# A nanobody against an AfsR/SARP family regulator

The surface our binder covers is mostly helical, a patch of leucines and other nonpolar residues interspersed with histidines, glutamines and a glutamate. It belongs to a bacterial transcriptional regulator of the AfsR/SARP family, and the binder is a nanobody. All structures and outcomes here are model predictions, so experiments might tell a different story.

Here is the target: MGRPVGFFERERYRQLRLHALEDMCARRRDQSRYADALRLGLLAVQSEPLRETAHRQVMQVHLAEGNAGEALRQYDGFRRLLQAELGLPPSSAMRSLVDDVRHSGP

And here is the starting nanobody: QVQLVESGGGSVQAGGSLRLSCAASGNTSRIYAMGWFRQGPGKEREGVASILTLFGYTYYTDSVKGRFTISQDNAKNTIYLQMNSLKPEDTAMYFCAGTKRFIVLPLEEEDIEYWGRGTQVTVSS

We number sequentially along each chain, without an antibody numbering scheme. In the nanobody's CDR1, Arg30 and Tyr32 meet the target's Glu85. In CDR2, Leu54, Phe55 and Tyr57 lie against the helices, while in CDR3, Phe102 and Val104 reach the target's Gln46. Each mutant is built from the best design so far, the current lead, and compared with it. Edits are always to the nanobody.

## 1. F55S

In simulations of the complex, F55S is predicted to bind far less favorably than the current lead, our starting design. Phe55 in CDR2 rests against the target's His55, Gln74 and Gly77, whereas the serine mutant finds no reliable pose. Glycine leaves room for a ring to lie close to a helix, and serine is probably too small to cover that space.

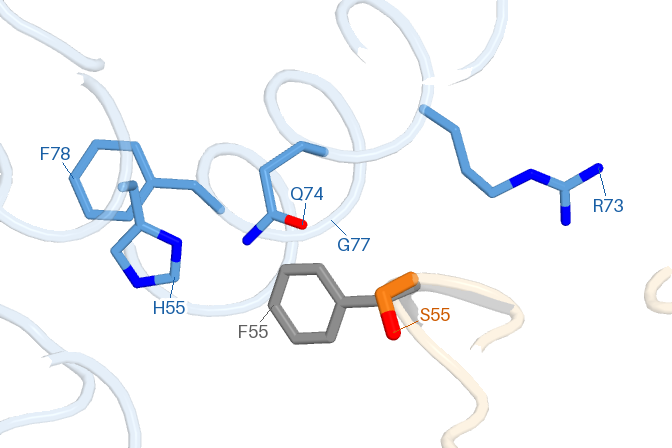
F55S laid onto the earlier pose, with the old side chain gray, the new one orange and target residues, including His55, Gln74 and Gly77, blue. Each close-up shows one of several predicted models, with close polar atoms joined by dashes; the text goes by what most predictions agree on, which may be fewer bonds.

## 2. F102L

For F102L, the predicted binding is about unchanged. In CDR3, Phe102 touches the target's Val45, Gln46 and Pro49; leucine keeps Pro49 and trades the others for Leu81. Elsewhere, the nanobody's Tyr32 gains packing against Glu85, and its Tyr57 loses a hydrogen bond to His62. Gains and losses seem to cancel, and we keep the current lead.

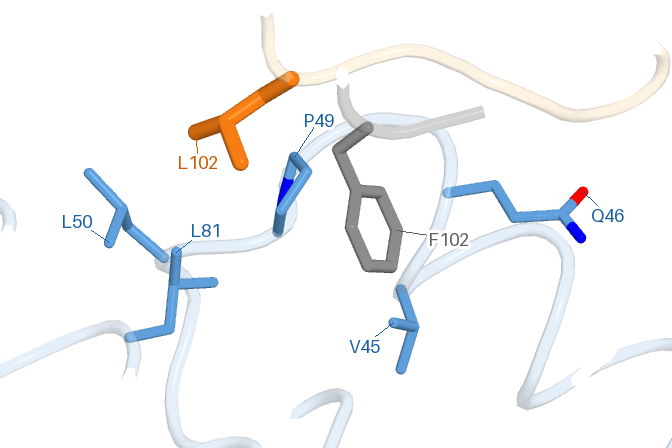
F102L with the target's Val45, Gln46, Pro49 and Leu81.

## 3. Y32F and F102V

With Y32F and F102V together, the model expects much worse binding, and no convincing pose emerges. Tyr32 in CDR1 leans on the target's Leu81 and hydrogen-bonds to Glu85, and phenylalanine lacks its hydroxyl. Valine, meanwhile, has less reach than Phe102 toward the target's Pro49. Either change could be responsible.

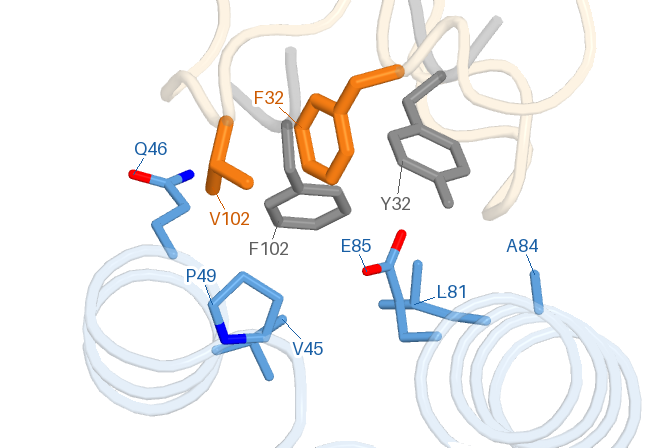
Y32F and F102V with the target's Pro49, Leu81 and Glu85.

## 4. L54E

With L54E, predicted affinity falls sharply. Leu54 in CDR2 sits against the target's Gly77, Arg80 and Leu81, and the glutamate mutant cannot be placed with confidence. You might expect an acid to pair with Arg80, but the cost of pressing a charge against this largely nonpolar spot probably dominates.

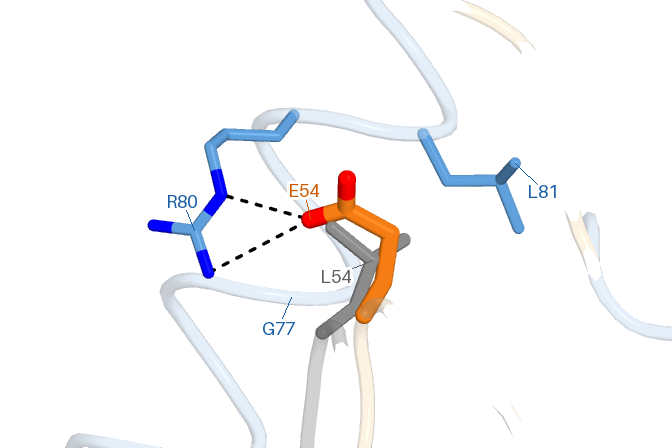
L54E with the target's Gly77, Arg80 and Leu81.

## 5. F102L and V104I

Combining F102L with V104I gives a predicted improvement over the current lead. Leu102 again contacts the target's Pro49 and Leu81. Next door in CDR3, Ile104 keeps valine's packing against the target's Gln46 and adds a backbone hydrogen bond to it. Since F102L alone made little difference, the larger isoleucine likely tips the balance, at least alongside Leu102. We carry both edits forward.

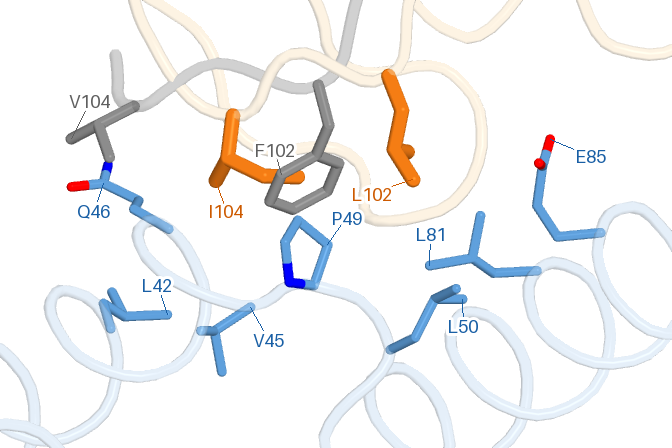
F102L and V104I with the target's Gln46, Pro49 and Leu81.

## 6. F55W

In complex with the target, F55W is predicted to bind more favorably than the current lead. Tryptophan keeps phenylalanine's contacts with the target's His55, Gln74 and Gly77, gives up Phe78, and hydrogen-bonds to the backbone of Gln74. Its broad ring carries an NH donor, which plausibly explains the gain.

Neighbors shift too. The nanobody's Ile103 now meets Pro49 and Leu81, and its Tyr57 meets Leu38, while Leu54, Leu102 and Ile104 each give up a contact. This mutant becomes the current lead.

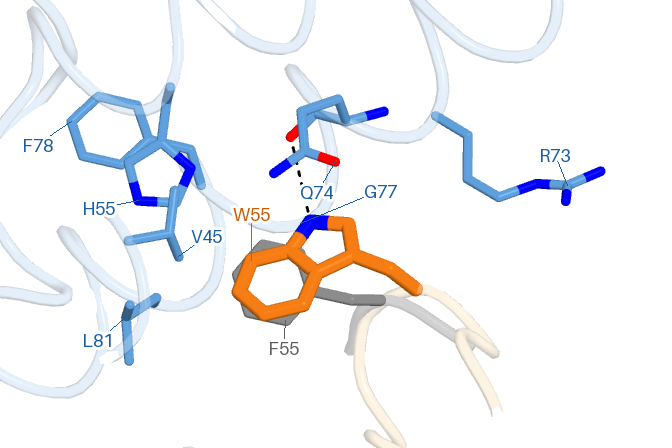
F55W with the target's His55, Gln74, Gly77 and Phe78.

## 7. W55Y

For W55Y, the computed binding is greatly weakened. Where Trp55 covers the target's His55, Gln74 and Gly77, tyrosine yields no dependable pose. Since phenylalanine is tolerated in earlier designs, ring size alone is an unlikely explanation. The hydroxyl at the tip may be crowded, or buried without a partner.

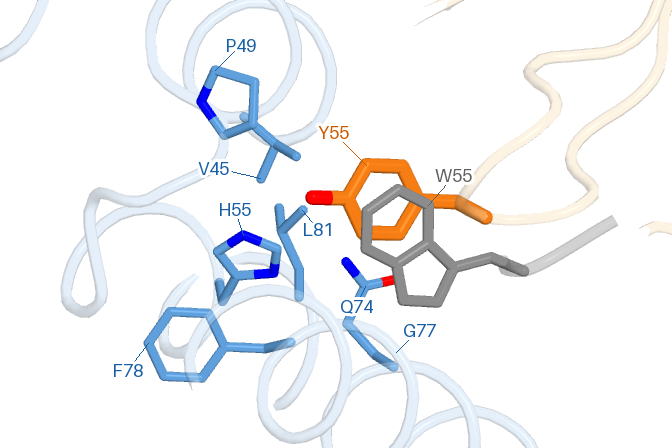
W55Y with the target's His55, Gln74, Gly77 and Phe78.

## 8. W55L

The W55L mutant probably binds far worse, according to the model, which settles on no clear pose. Leucine is hydrophobic, but it offers neither tryptophan's flat face over the target's Gly77 nor a donor for the Gln74 backbone. Being greasy is apparently not enough here.

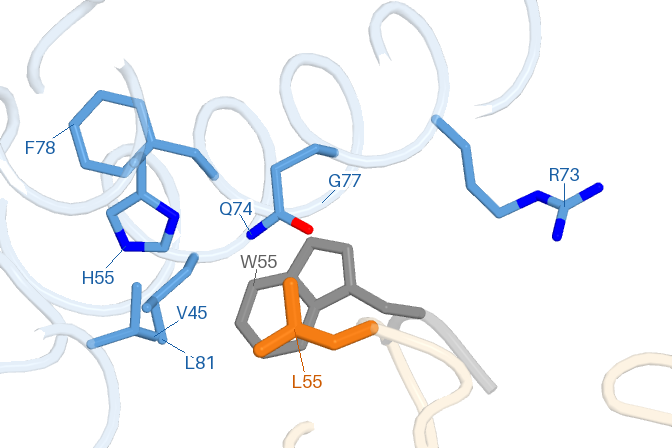
W55L laid onto the earlier pose, with the target's His55, Gln74 and Gly77.

## 9. W55F and I103R

With W55F and I103R, the expected affinity drops steeply. Phe55 contacts the target's His55, Gly77 and Phe78 but loses the bond to Gln74. In CDR3, Arg103 abandons isoleucine's hold on Pro49 and Leu81 and only grazes Gln46, and the nanobody's Leu105 loses its backbone hydrogen bond to Gln46. Undoing the tryptophan and putting a charge on a nonpolar patch may both contribute.

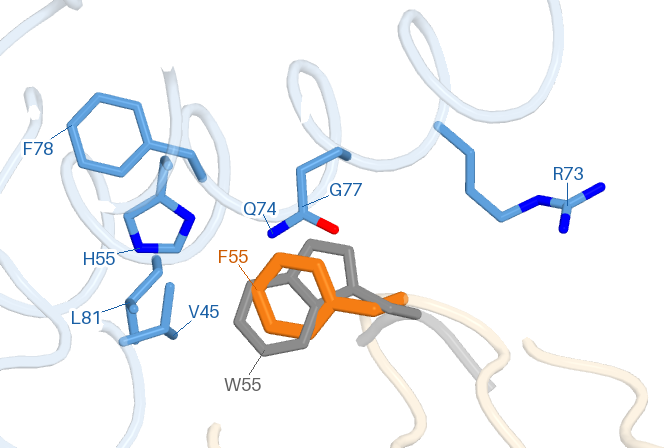
W55F with the target's His55, Gln74, Gly77 and Phe78.

## 10. W55R and I104D

For W55R with I104D, the prediction is a large decline from the current lead, with no trustworthy pose. Arginine puts a flexible, charged chain where Trp55 lies against the target's His55, Gln74 and Gly77. Aspartate adds another charge where Ile104 just brushes Gln46. Losing the ring is a natural suspect, but we cannot separate the edits.

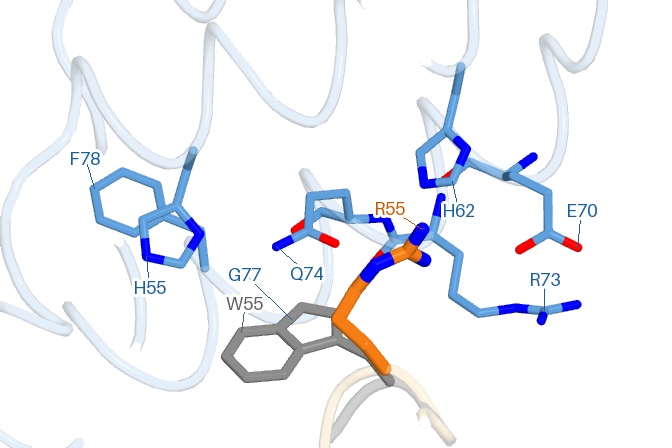
W55R laid onto the earlier pose, with the target's His55, Gln74 and Gly77.

## 11. Y32F and I104L

Simulated against the target, the mutant with Y32F and I104L is expected to bind much less favorably, and its pose is uncertain. Both edits look mild: one removes the hydroxyl that can bond to the target's Glu85, and the other reshapes a side chain that hardly meets Gln46. The recurrence of Y32F points toward the hydroxyl, though again it has a companion edit.

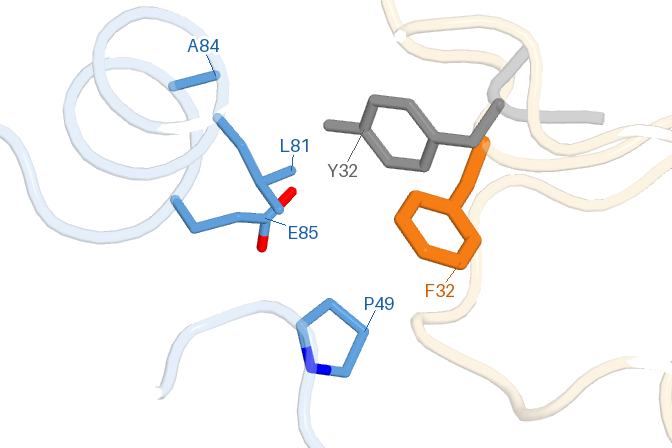
Y32F with the target's Leu81, Ala84 and Glu85.

## 12. Y32I and I104Y

For Y32I with I104Y, modelled binding is far weaker, and no reliable pose appears. Isoleucine at 32 could in principle touch the target's Leu81, but its side chain cannot hydrogen-bond to Glu85. Tyrosine at 104 adds bulk beside the target's Gln46. The blame could lie with either.

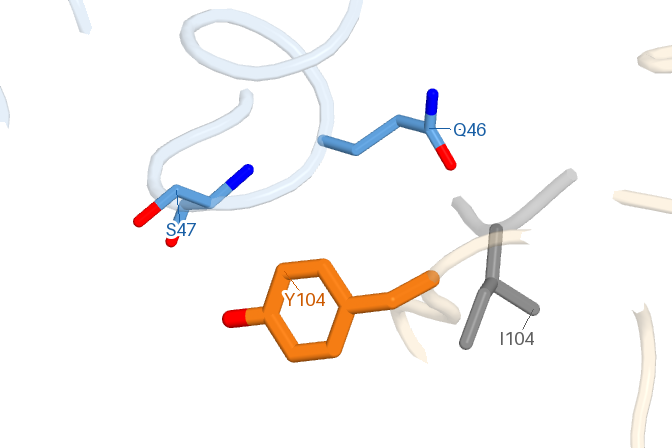
I104Y laid onto the earlier pose, with the target's Gln46 and Ser47.

## 13. Y32K

Y32K on its own is predicted to bind much worse, leaving the model unsure of the pose. Lysine could form a salt bridge with the target's Glu85, yet a complementary charge does not replace tyrosine. The position seems to need a rigid ring that rests on Leu81 while aiming a donor at Glu85.

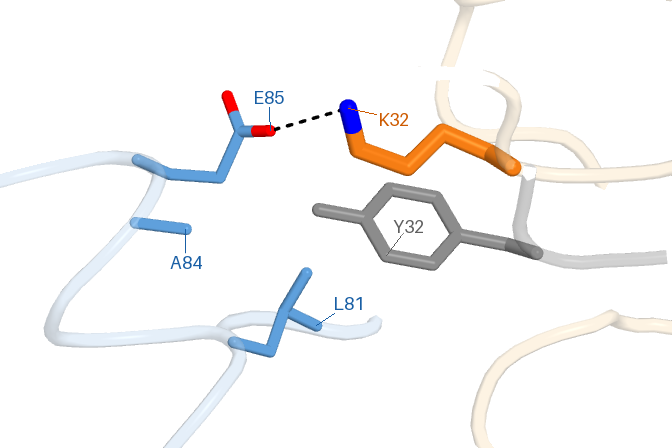
Y32K with the target's Leu81, Ala84 and Glu85.

## 14. Y32D and I103T

With Y32D and I103T, computed affinity falls a long way, and there is no credible pose. Aspartate replaces Tyr32's hydrogen bond with likely repulsion from the target's Glu85. Threonine is smaller and more polar than Ile103, which covers the target's Pro49 and Leu81. Both look unsuited, though their separate costs are unknown.

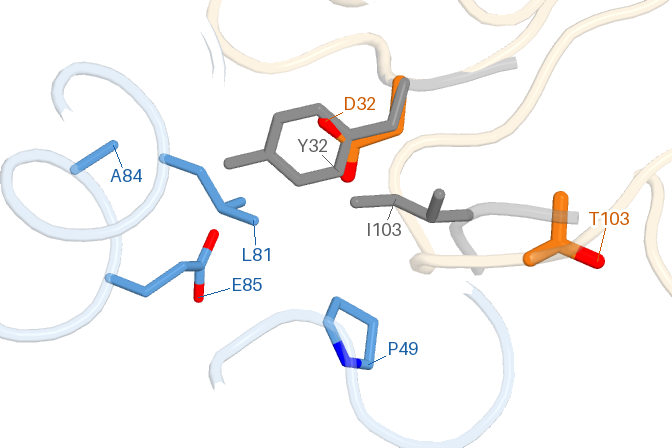
Y32D and I103T laid onto the earlier pose, with the target's Pro49, Leu81 and Glu85.

## 15. R30K and Y57F

R30K with Y57F brings a large predicted decline from the current lead. In CDR1, Lys30 keeps arginine's hydrogen bond to the backbone of the target's Ala84 but loses the salt bridge to Glu85. In CDR2, Phe57 keeps the target's Leu42 but loses Leu38 and tyrosine's hydrogen bonds to His62 and Gln74. The nanobody's Ile103 and Leu105 lose contacts as well. These conservative edits remove polar links at both sites, and either loss may matter.

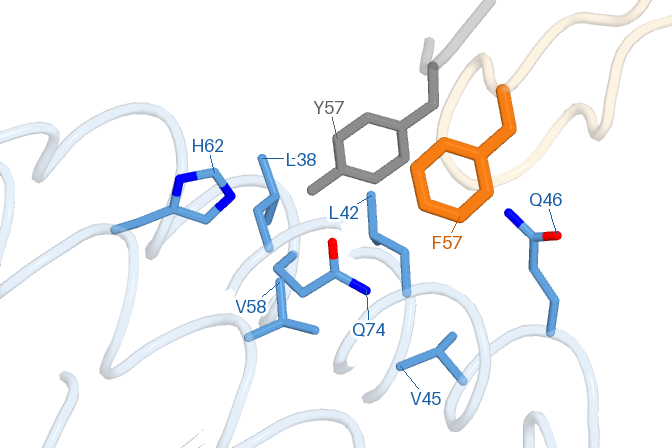
Y57F with the target's Leu38, Leu42, His62 and Gln74.

## 16. K100R and P106N

In simulations, the mutant with K100R and P106N is predicted to bind more favorably than the current lead. Neither CDR3 position touches the target steadily, before or after, so contacts do not explain the result. Replacing proline frees the backbone and might help the loop settle, but we cannot credit either edit alone. Both go forward.

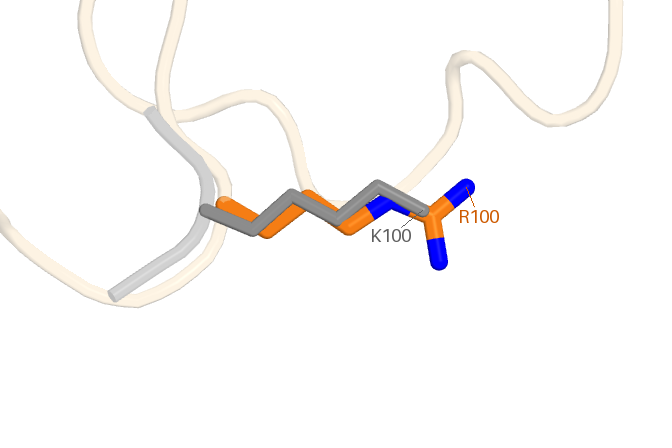
K100R, with no target residue close enough to be drawn.

## 17. I103S

For I103S, predicted binding is weakened. Ile103 spans the target's Pro49 and Leu81, while serine makes only glancing contact with Gln46. The nanobody's Leu102 picks up Pro49, apparently without making up the loss. This single edit suggests that nonpolar bulk at 103 is useful, and we keep isoleucine.

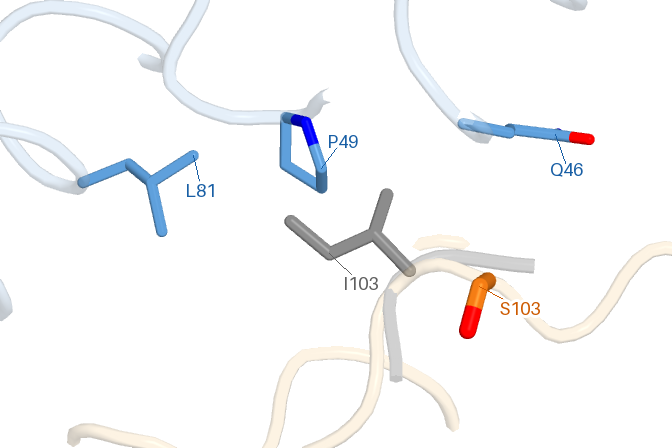
I103S with the target's Gln46, Pro49 and Leu81.

## What this target wants

The best design carries F55W, K100R, F102L, V104I and P106N. It has a confidently modelled interface and is predicted to bind far better than the start.

Here is its sequence: QVQLVESGGGSVQAGGSLRLSCAASGNTSRIYAMGWFRQGPGKEREGVASILTLWGYTYYTDSVKGRFTISQDNAKNTIYLQMNSLKPEDTAMYFCAGTRRLIILNLEEEDIEYWGRGTQVTVSS

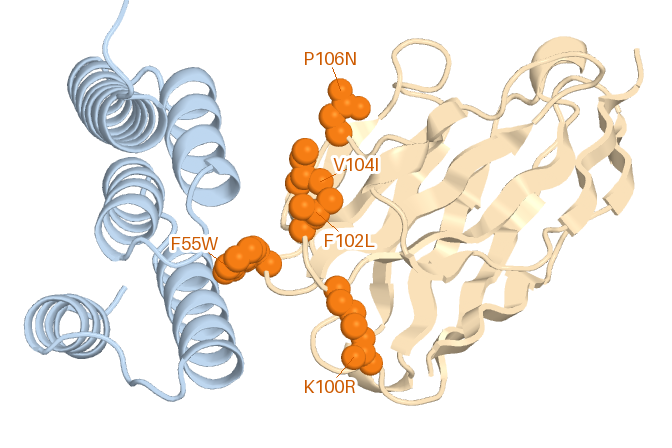
The final complex, with the target pale blue, the nanobody pale orange and side chains that differ from the start as orange spheres.

The predictions favor a large aromatic at nanobody position 55, ideally tryptophan, lying over the target's Gly77 and bonding to the Gln74 backbone. They favor nonpolar side chains around the target's Leu81, with Leu54 also covering Gly77 and Ile103 also covering Pro49.

They also favor keeping the polar links: the nanobody's Tyr32 and Arg30 to Glu85, its Tyr57 to His62 and Gln74, and its Leu105 backbone to Gln46. The case for Arg30 and Tyr57 rests on a paired edit, and Leu105 is never varied. Leu102 with Ile104, and Arg100 with Asn106, are worth keeping as pairs, though none makes a steady contact in the final complex.

What the predictions discourage is serine, leucine or tyrosine at 55, an acid at 54, a small polar residue at 103, and replacing Tyr32. A charge placed near an opposite charge on this target does not appear to make up for lost packing.